Engineer: The target is a DUF1801 domain-containing protein from Actinomycetes, and its site sets a mixed chemical problem. It exposes aromatic rings and small hydrophobic patches, but arginines and lysines are scattered among them. A binder has to cover greasy surface and also answer a lot of positive charge. Here are the sequences.

Target: MDEAVRRYRDEIAGPHQPLFDRLHRLILTTCPDAEVALSYGMPTYRVGTRRLNVGAWKHGLSLYVSPNRDGGFSTRHPELAAGKGTIKLSTDAAAGISDKEFQDLIRAALCN

Starting antibody Fv, VH then VL: VH: EVQLVQSGAEVKKPGASVKVSCKASGYISSSIDAYWVRQAPGQGLEWIGEIRTFEDEINFNEKFKSRATLTVDTSTSTAYLELSSLRSEDTAVYYCARMDIDTYWGQGTLVTVSS VL: DIQMTQSPSSLSASVGDRVTITCKASQNVNQLLAWFQQKPGKAPKGLIRSADLLESGVPSRFSGSGSGTDFTLTISSLQPEDFATYYCQQYFNMVFTFGQGTKVEIK

Structure prediction before any mutation:
Amino acid sequence: MDEAVRRYRDEIAGPHQPLFDRLHRLILTTCPDAEVALSYGMPTYRVGTRRLNVGAWKHGLSLYVSPNRDGGFSTRHPELAAGKGTIKLSTDAAAGISDKEFQDLIRAALCN
Amino acid sequence: EVQLVQSGAEVKKPGASVKVSCKASGYISSSIDAYWVRQAPGQGLEWIGEIRTFEDEINFNEKFKSRATLTVDTSTSTAYLELSSLRSEDTAVYYCARMDIDTYWGQGTLVTVSS
Amino acid sequence: DIQMTQSPSSLSASVGDRVTITCKASQNVNQLLAWFQQKPGKAPKGLIRSADLLESGVPSRFSGSGSGTDFTLTISSLQPEDFATYYCQQYFNMVFTFGQGTKVEIK
């Protein structure tokens, strides 16, 4: 893990750190070619010209994806959609989302 | 500890160019990014543009796009802003900044354009 | 470009006052909004990221809130060192923009 990304993870509020670790693992196992760095003060995952950003907020994490590249996630989970291309995950809501659902999202965003 | 150290003050005539440097030290990220902001005397902050080495992107405020050049020397961890065709209204303090874990700012570089 | 409009442009306050500054974006910026403090002759200093996350070393009397287009910076009990100009900045799209600034002056 890039050192700046590791420090960002360590500074996330403690209850949300497991969600970051889960998403980080799922991103890198789903798209093994993905690179990660800190960009705009948040972890940014990249494959070629495709991007997926993971940023902390008060009650969890947000995923920033292209609106047309979320694999239908926002349609299946409209309560988690927060404007175009933003998926707003409270830590409690994320516990109800399967790894497969996240993997489908990640694949569509980065490596499909 | 991350520090951004900028080059010294410059006095230029209208029509000249200026190149401001911004050297990063104490940095732990593999990417060298910077964005540039200026502040004319008594005025607010105005974003000029940015260079992102991880994303391989350069973006500009349209106002500056024809006159500004942003570069990075990765071997020295130094970002550069070059602004050409200077006018008196380009007189300002020029800052480099970087959004990382925290936001880091250079100390500023005064550029004075007068005839 | 996304226009950022701060209110008020200036205010006078006393030590101990609760101060509220608003920032309105012309279009949705999600939570990708930062707040900066600047004192005369000094570089800006980061206060808040992601609308509500304090940067390292920033006193807890500072707080941020909002999402989408409407954002607020609050200082719960103003201190002598808080007299400064405050700027919001969106970093949602490829062209960042700042608010025009809010000057907080001693009453």

Analyst: I use H: and L: for the antibody chains and say "target" for the other side. Numbering runs sequentially along each chain, so it is not a standard antibody scheme. Every structure and every effect here is computed by a prediction model, and no experiment confirms any of it.

Engineer: Take L:Tyr91Phe first, in CDR-L3. What does the tyrosine do in the parent sequence?

Analyst: It only grazes target Tyr40 and Met42. With phenylalanine, the modelled interaction is essentially unchanged, so the parent sequence stays. Phe91 rests more fully on target Tyr40, while L:Leu32 loses its contact with target Met42. The aromatic ring is kept, which may be why losing the hydroxyl costs little.

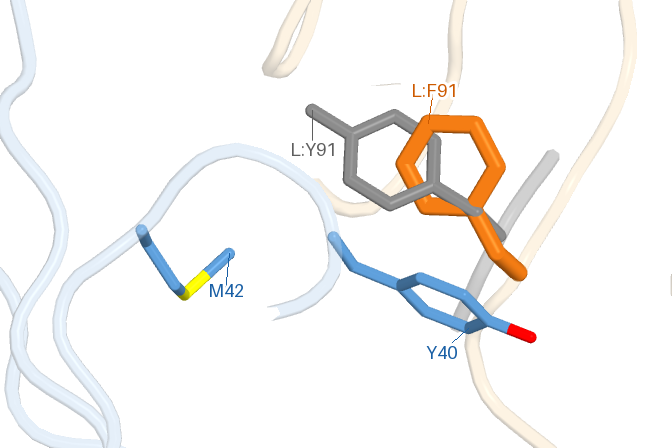
L:Tyr91Phe in close-up, with the old side chain in gray, the new one in orange and target Tyr40 and Met42 in blue. In every panel, a dashed line is a polar contact in that particular model; the text follows the consensus of the predictions, so the two can differ.

Engineer: Now CDR-H2, with H:Arg52Asp. The arginine hydrogen-bonds to target Tyr40 and lies against its ring. Does an acid serve there?

Analyst: The modelled interaction gets much weaker, and the parent sequence is kept. The model offers no dependable placement for Asp52. Aspartate is shorter and carries the opposite charge, so it probably cannot replace what the arginine does.

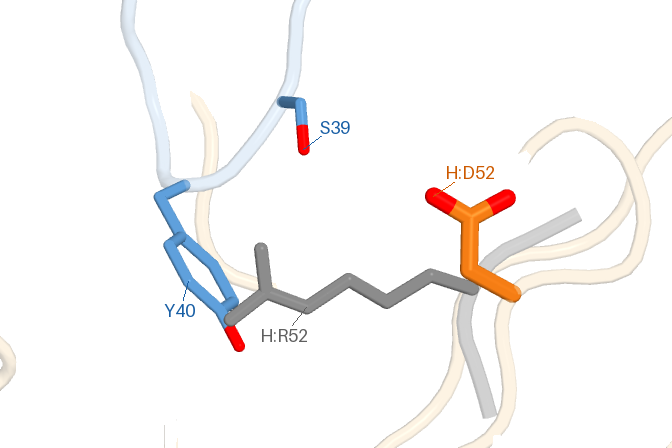
H:Arg52Asp, laid onto the earlier design's pose, with target Ser39 and Tyr40.

Engineer: And H:Arg52Lys, at the same position?

Analyst: The starting contacts are the same: a hydrogen bond to target Tyr40 and packing on it. This mutant is predicted to bind about as well as the parent sequence, which is retained. Lys52 still packs on target Tyr40 but loses the hydrogen bond. A long, positively charged side chain seems to be enough here.

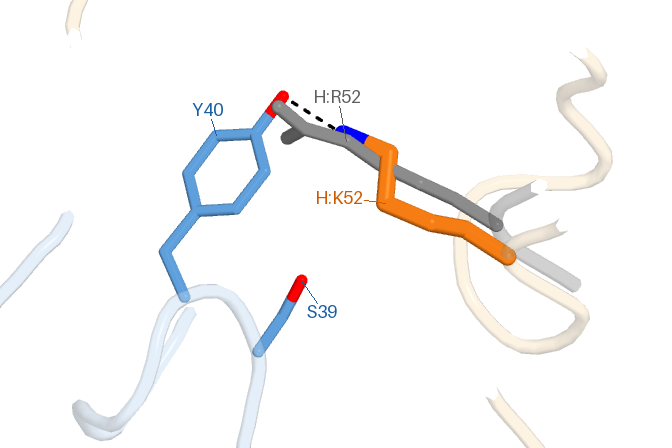
H:Arg52Lys in close-up, with target Ser39 and Tyr40.

Engineer: Next is a pair, H:Glu55Arg + L:Arg49Tyr. One is in CDR-H2, the other in the light-chain framework.

Analyst: H:Glu55 hydrogen-bonds to target Ser39 and packs on target Arg51, while L:Arg49 just brushes target Gly41. Together the substitutions make a much poorer predicted binder, and the parent sequence stands. Neither new side chain is placed reliably. Arginine at 55 would set positive charge beside target Arg51, a likely source of repulsion, but the pair cannot be divided into separate effects.

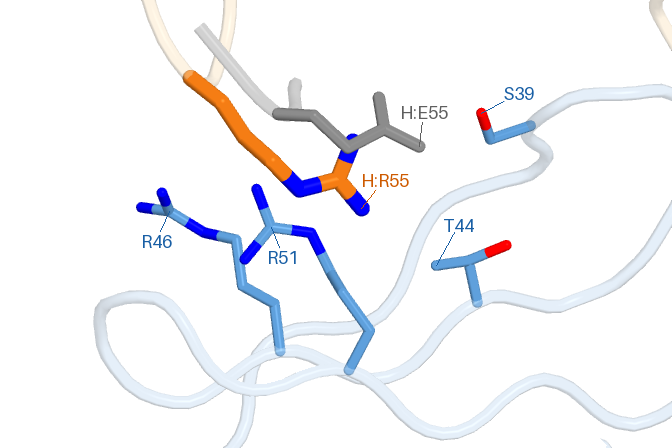
H:Glu55Arg, laid onto the earlier design's pose, with target Ser39, Thr44, Arg46 and Arg51.

Engineer: What about H:Ser30Thr + H:Phe54Tyr, in CDR-H1 and CDR-H2?

Analyst: H:Ser30 sits at the edge, close to target Asp2. H:Phe54 is far more engaged, covering target Glu35, Val36, Ala37, Thr44 and Arg46. The mutant's modelled interaction drops sharply, so nothing is carried forward. Neither replacement has a trustworthy position. Tyrosine's added hydroxyl may suit the Phe54 site poorly, but threonine changes at the same time and the blame stays open.

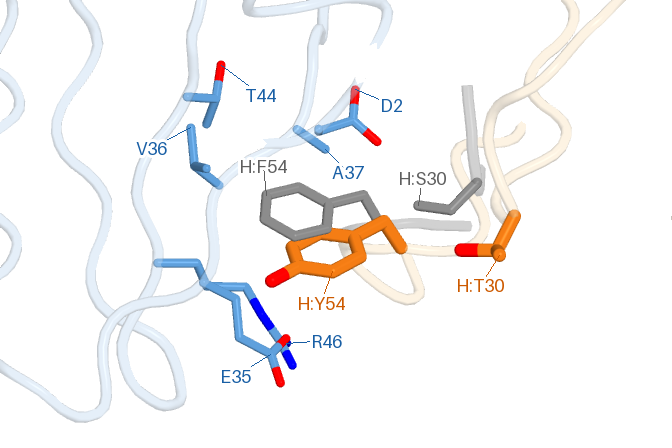
H:Ser30Thr + H:Phe54Tyr, laid onto the earlier design's pose, with target Asp2, Glu35, Val36, Ala37, Thr44 and Arg46.

Engineer: Then H:Glu50Lys + H:Glu55Tyr, both in CDR-H2. What do those glutamates hold?

Analyst: H:Glu50 hydrogen-bonds to target Tyr40 and packs on it. H:Glu55 keeps its bond to target Ser39 and its contact with target Arg51. Replacing both gives a far weaker predicted binder, and the parent sequence remains. The new contacts cannot be read with any confidence. Two negative charges disappear from a surface rich in positive ones, which plausibly hurts, though the shares are unknown.

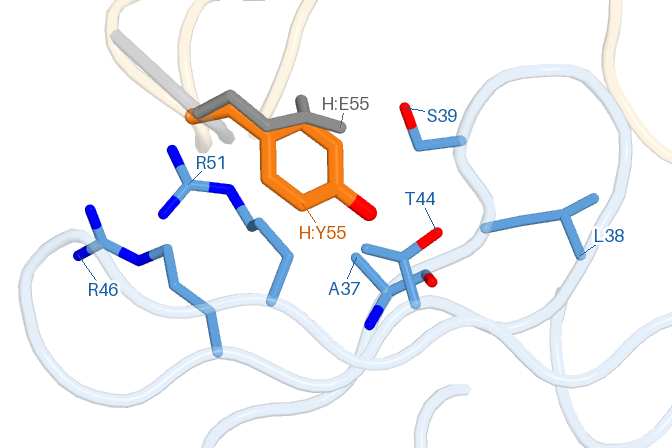
H:Glu55Tyr, laid onto the earlier design's pose, with target Ala37, Leu38, Ser39, Thr44, Arg46 and Arg51.

Engineer: H:Ile32Tyr is in CDR-H1, and I see no lasting target contact for that isoleucine. Does the substitution matter?

Analyst: It does: the modelled interaction gets stronger, and Tyr32 joins the parent sequence. Yet the tyrosine makes no steady target contact either. Elsewhere, H:Ile101 lets go of target Leu38 and L:Leu32 of target Met42. The contacts do not explain the gain.

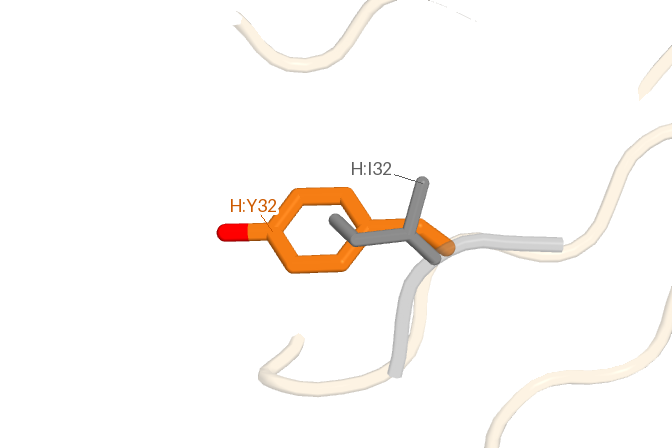
H:Ile32Tyr in close-up, with no target residue near enough to be drawn.

Engineer: In CDR-L3, L:Phe92Arg swaps an aromatic ring for a positive charge. Phe92 has no settled target contact at this stage either.

Analyst: This mutant is a much poorer predicted binder, and the parent sequence is unchanged. The model does not settle on a position for Arg92. Extra positive charge near a surface that already carries lysines is a reasonable suspect.

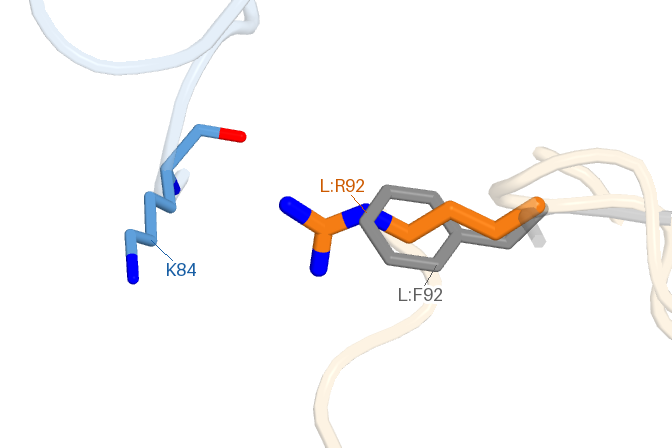
L:Phe92Arg, laid onto the earlier design's pose, with target Lys84.

Engineer: On to CDR-L1 and L:Gln31His. The glutamine hydrogen-bonds to target Lys88 and packs against it.

Analyst: The modelled interaction becomes much stronger, and His31 enters the parent sequence. It packs on target Trp57 as well as Lys88, though the bond to Lys88 goes. Other contacts appear: the backbone of H:Ser30 bonds to target Asp2, L:Gln27 to target Lys84, and the side chain of L:Asn28 to the backbone of target Ala82. An aromatic ring beside a tryptophan is a likely part of the benefit.

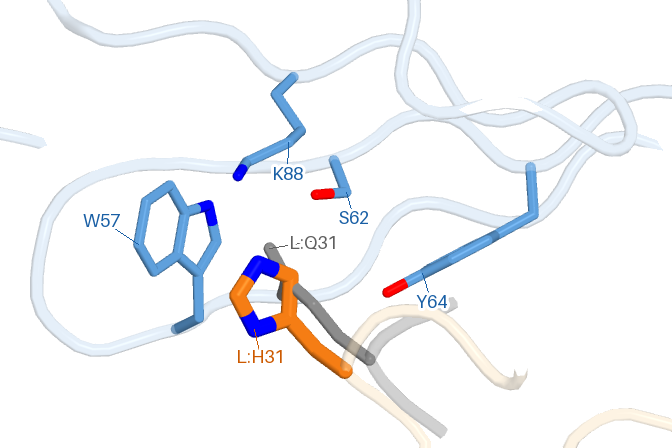
L:Gln31His in close-up, with target Trp57, Ser62, Tyr64 and Lys88.

Engineer: Consider H:Ala34Ile + L:Asn28Phe. The alanine, in CDR-H1, has no steady target contact, and the asparagine, in CDR-L1, has that bond to the backbone of Ala82.

Analyst: The pair is a better predicted binder, and both substitutions are carried forward. Ile34 still has no steady target contact. Phe28 gives up the hydrogen bond and packs on target Ala82 and Thr86. L:Asn30 trades its bond to target Thr86 for bonds to Ser62 and Tyr64, and also packs on Tyr64. His31 loses its packing on target Lys88, and L:Leu53 its packing on Ala56. Phe28's larger hydrophobic surface may help, but Ile34 could contribute too.

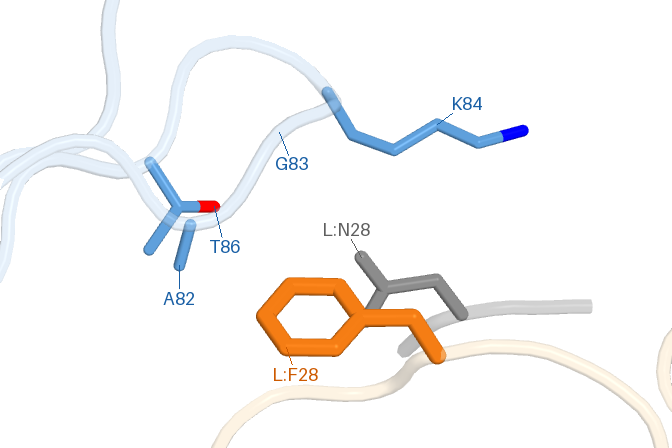
L:Asn28Phe in close-up, with target Ala82, Gly83, Lys84 and Thr86.

Engineer: Now H:Arg52Lys returns with a partner: H:Arg52Lys + H:Ile101Tyr, the second in CDR-H3.

Analyst: In the current parent sequence, Arg52 bonds to target Ser39 and packs on Tyr40, while Ile101 packs on target Arg7 and Tyr8. The double mutant's modelled interaction is weaker, and it is set aside. Both new residues keep those same contacts, but L:Arg49 loses its salt bridge with target Glu11. Lysine alone is neutral in an earlier background, so suspicion leans towards the bulkier, more polar Tyr101, without proof.

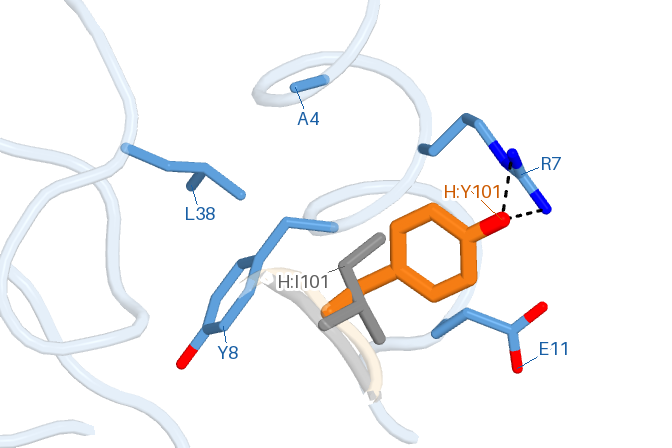
H:Ile101Tyr in close-up, with target Ala4, Arg7, Tyr8, Glu11 and Leu38.

Engineer: L:Phe28Lys puts a charge where the phenylalanine covers target Ala82 and Thr86. How does it fare?

Analyst: It is a far poorer predicted binder, and Phe28 stays. No firm position emerges for the lysine. It gives up the aromatic surface and adds positive charge close to target Lys84, and either could plausibly account for the loss.

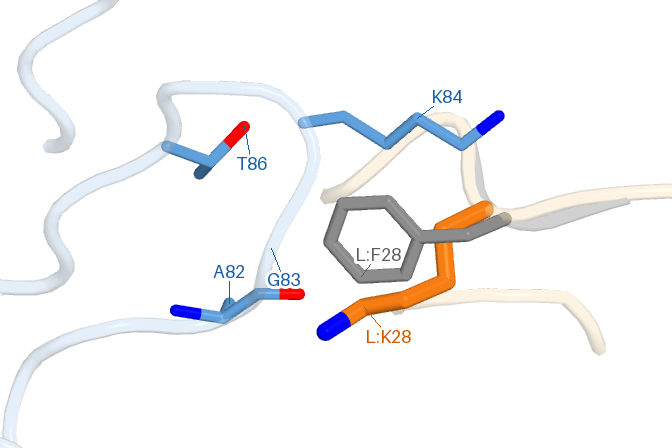
L:Phe28Lys, laid onto the earlier design's pose, with target Ala82, Gly83, Lys84 and Thr86.

Engineer: Back to L:31, with L:His31Met. The histidine now packs on target Trp57 and Ser62 and hydrogen-bonds to Ser62.

Analyst: The modelled interaction weakens greatly, so histidine remains. Met31 still packs on target Trp57 and regains Lys88, but the bond to Ser62 is gone. L:Asn30 also loses its bonds to target Ser62 and Tyr64 and returns to Thr86. Methionine is hydrophobic but neither aromatic nor able to replace that polar contact, so touching Trp57 is apparently not enough.

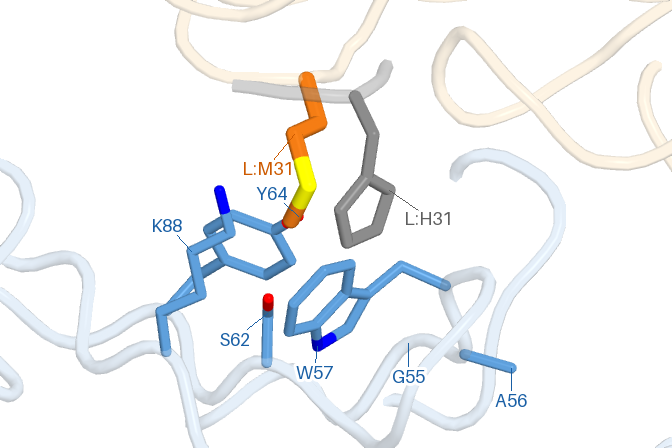
L:His31Met in close-up, with target Gly55, Ala56, Trp57, Ser62, Tyr64 and Lys88.

Engineer: H:Tyr32Ile + L:His31Gln restores two starting residues. Tyr32 has no steady target contact, and His31 has the ones you just described.

Analyst: The result is a much weaker predicted binder, and the parent sequence holds. Ile32 makes no steady contact. Gln31 packs on target Trp57 and bonds to Lys88 again, but L:Asn30 loses its bonds to Ser62 and Lys88, and L:Arg49 its salt bridge with Glu11. Losing histidine's ring probably matters, although this pair does not separate the two reversals.

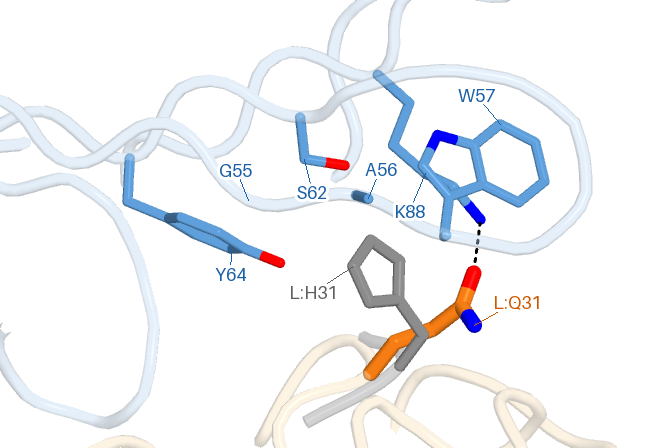
L:His31Gln in close-up, with target Gly55, Ala56, Trp57, Ser62, Tyr64 and Lys88.

Engineer: H:Ile101Leu is a gentler change in CDR-H3, where the isoleucine packs on target Arg7 and Tyr8.

Analyst: The prediction barely distinguishes the two, and the parent sequence is kept. Leu101 holds both contacts and adds target Leu38, while H:Glu50 gains a bond to Tyr40. The side chains are similar in size and equally greasy, which fits the flat result.

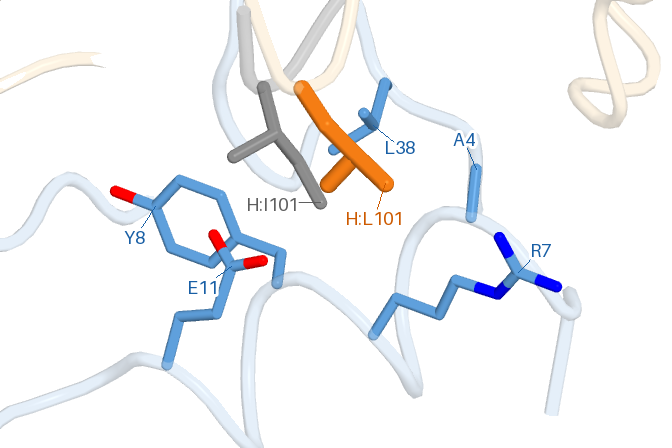
H:Ile101Leu in close-up, with target Ala4, Arg7, Tyr8, Glu11 and Leu38.

Engineer: And H:Glu57Gln + L:Ser50Gly, in CDR-H2 and CDR-L2?

Analyst: H:Glu57 forms a salt bridge with target Arg51. The side chain of L:Ser50 bonds to the backbone of target Ala56, and the residue packs on Trp57. The double mutant is a poorer predicted binder, so both original residues stay. Gln57 and Gly50 keep only slight contacts, and L:Asn30 loses its bond to Lys88. Neutral glutamine cannot form a salt bridge, and glycine has no side chain to offer; either loss could contribute.

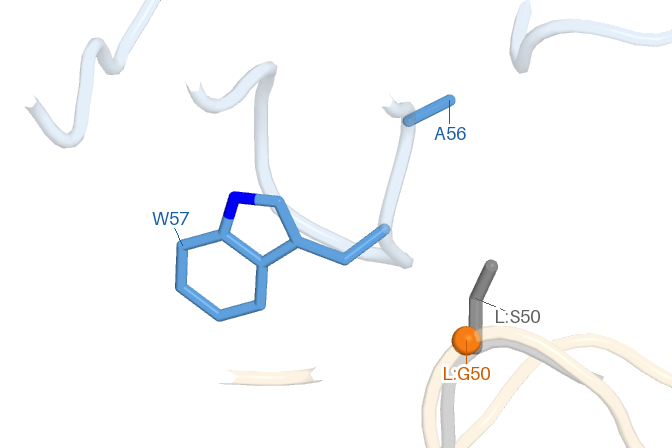
L:Ser50Gly in close-up, with target Ala56 and Trp57.

Engineer: Which sequence stands at the end, and how does it compare with the start?

Analyst: The best design carries H:Ile32Tyr, H:Ala34Ile, L:Asn28Phe and L:Gln31His. Its modelled interaction is much stronger than the starting antibody's.

Final design, VH then VL: VH: EVQLVQSGAEVKKPGASVKVSCKASGYISSSYDIYWVRQAPGQGLEWIGEIRTFEDEINFNEKFKSRATLTVDTSTSTAYLELSSLRSEDTAVYYCARMDIDTYWGQGTLVTVSS VL: DIQMTQSPSSLSASVGDRVTITCKASQFVNHLLAWFQQKPGKAPKGLIRSADLLESGVPSRFSGSGSGTDFTLTISSLQPEDFATYYCQQYFNMVFTFGQGTKVEIK

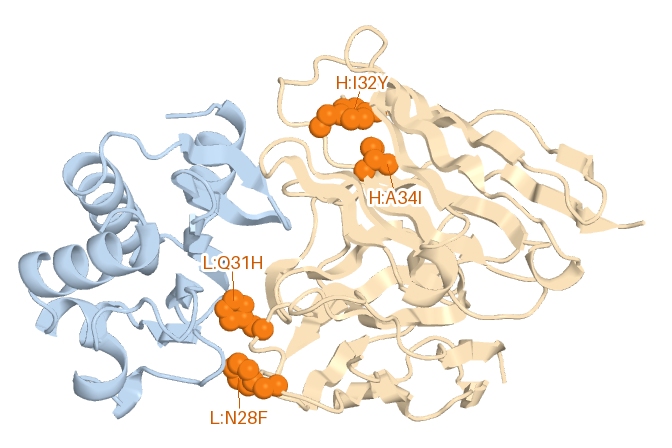
The whole final complex, with the target in pale blue, the binder in pale orange and the side chains that differ from the start as orange spheres.

Engineer: So what does this target want from a binder?

Analyst: In the light chain, the predictions favor histidine at L:31, beside target Trp57 and Ser62, over both glutamine and methionine. They favor phenylalanine over lysine at L:28, against Ala82 and Thr86; its advantage over asparagine is less certain because H:Ala34Ile came with it. L:91 accepts either aromatic tried, and arginine is best avoided at L:92.

In the heavy chain, H:52 wants a long positive side chain near target Tyr40, not aspartate. H:101 suits isoleucine or leucine against target Arg7 and Tyr8, with tyrosine doubtful. Keeping glutamates at H:50, H:55 and H:57 looks prudent, the last two beside target Arg51, as does keeping H:Phe54 and L:Ser50. Those five were changed only in pairs, so their individual weights are unknown. Tyrosine at H:32 is favored without a contact to explain it.

The broad lesson is to match acids to the target's arginines, lay aromatic surface along the Trp57 and Ala82 side, and avoid adding positive charge near its lysines.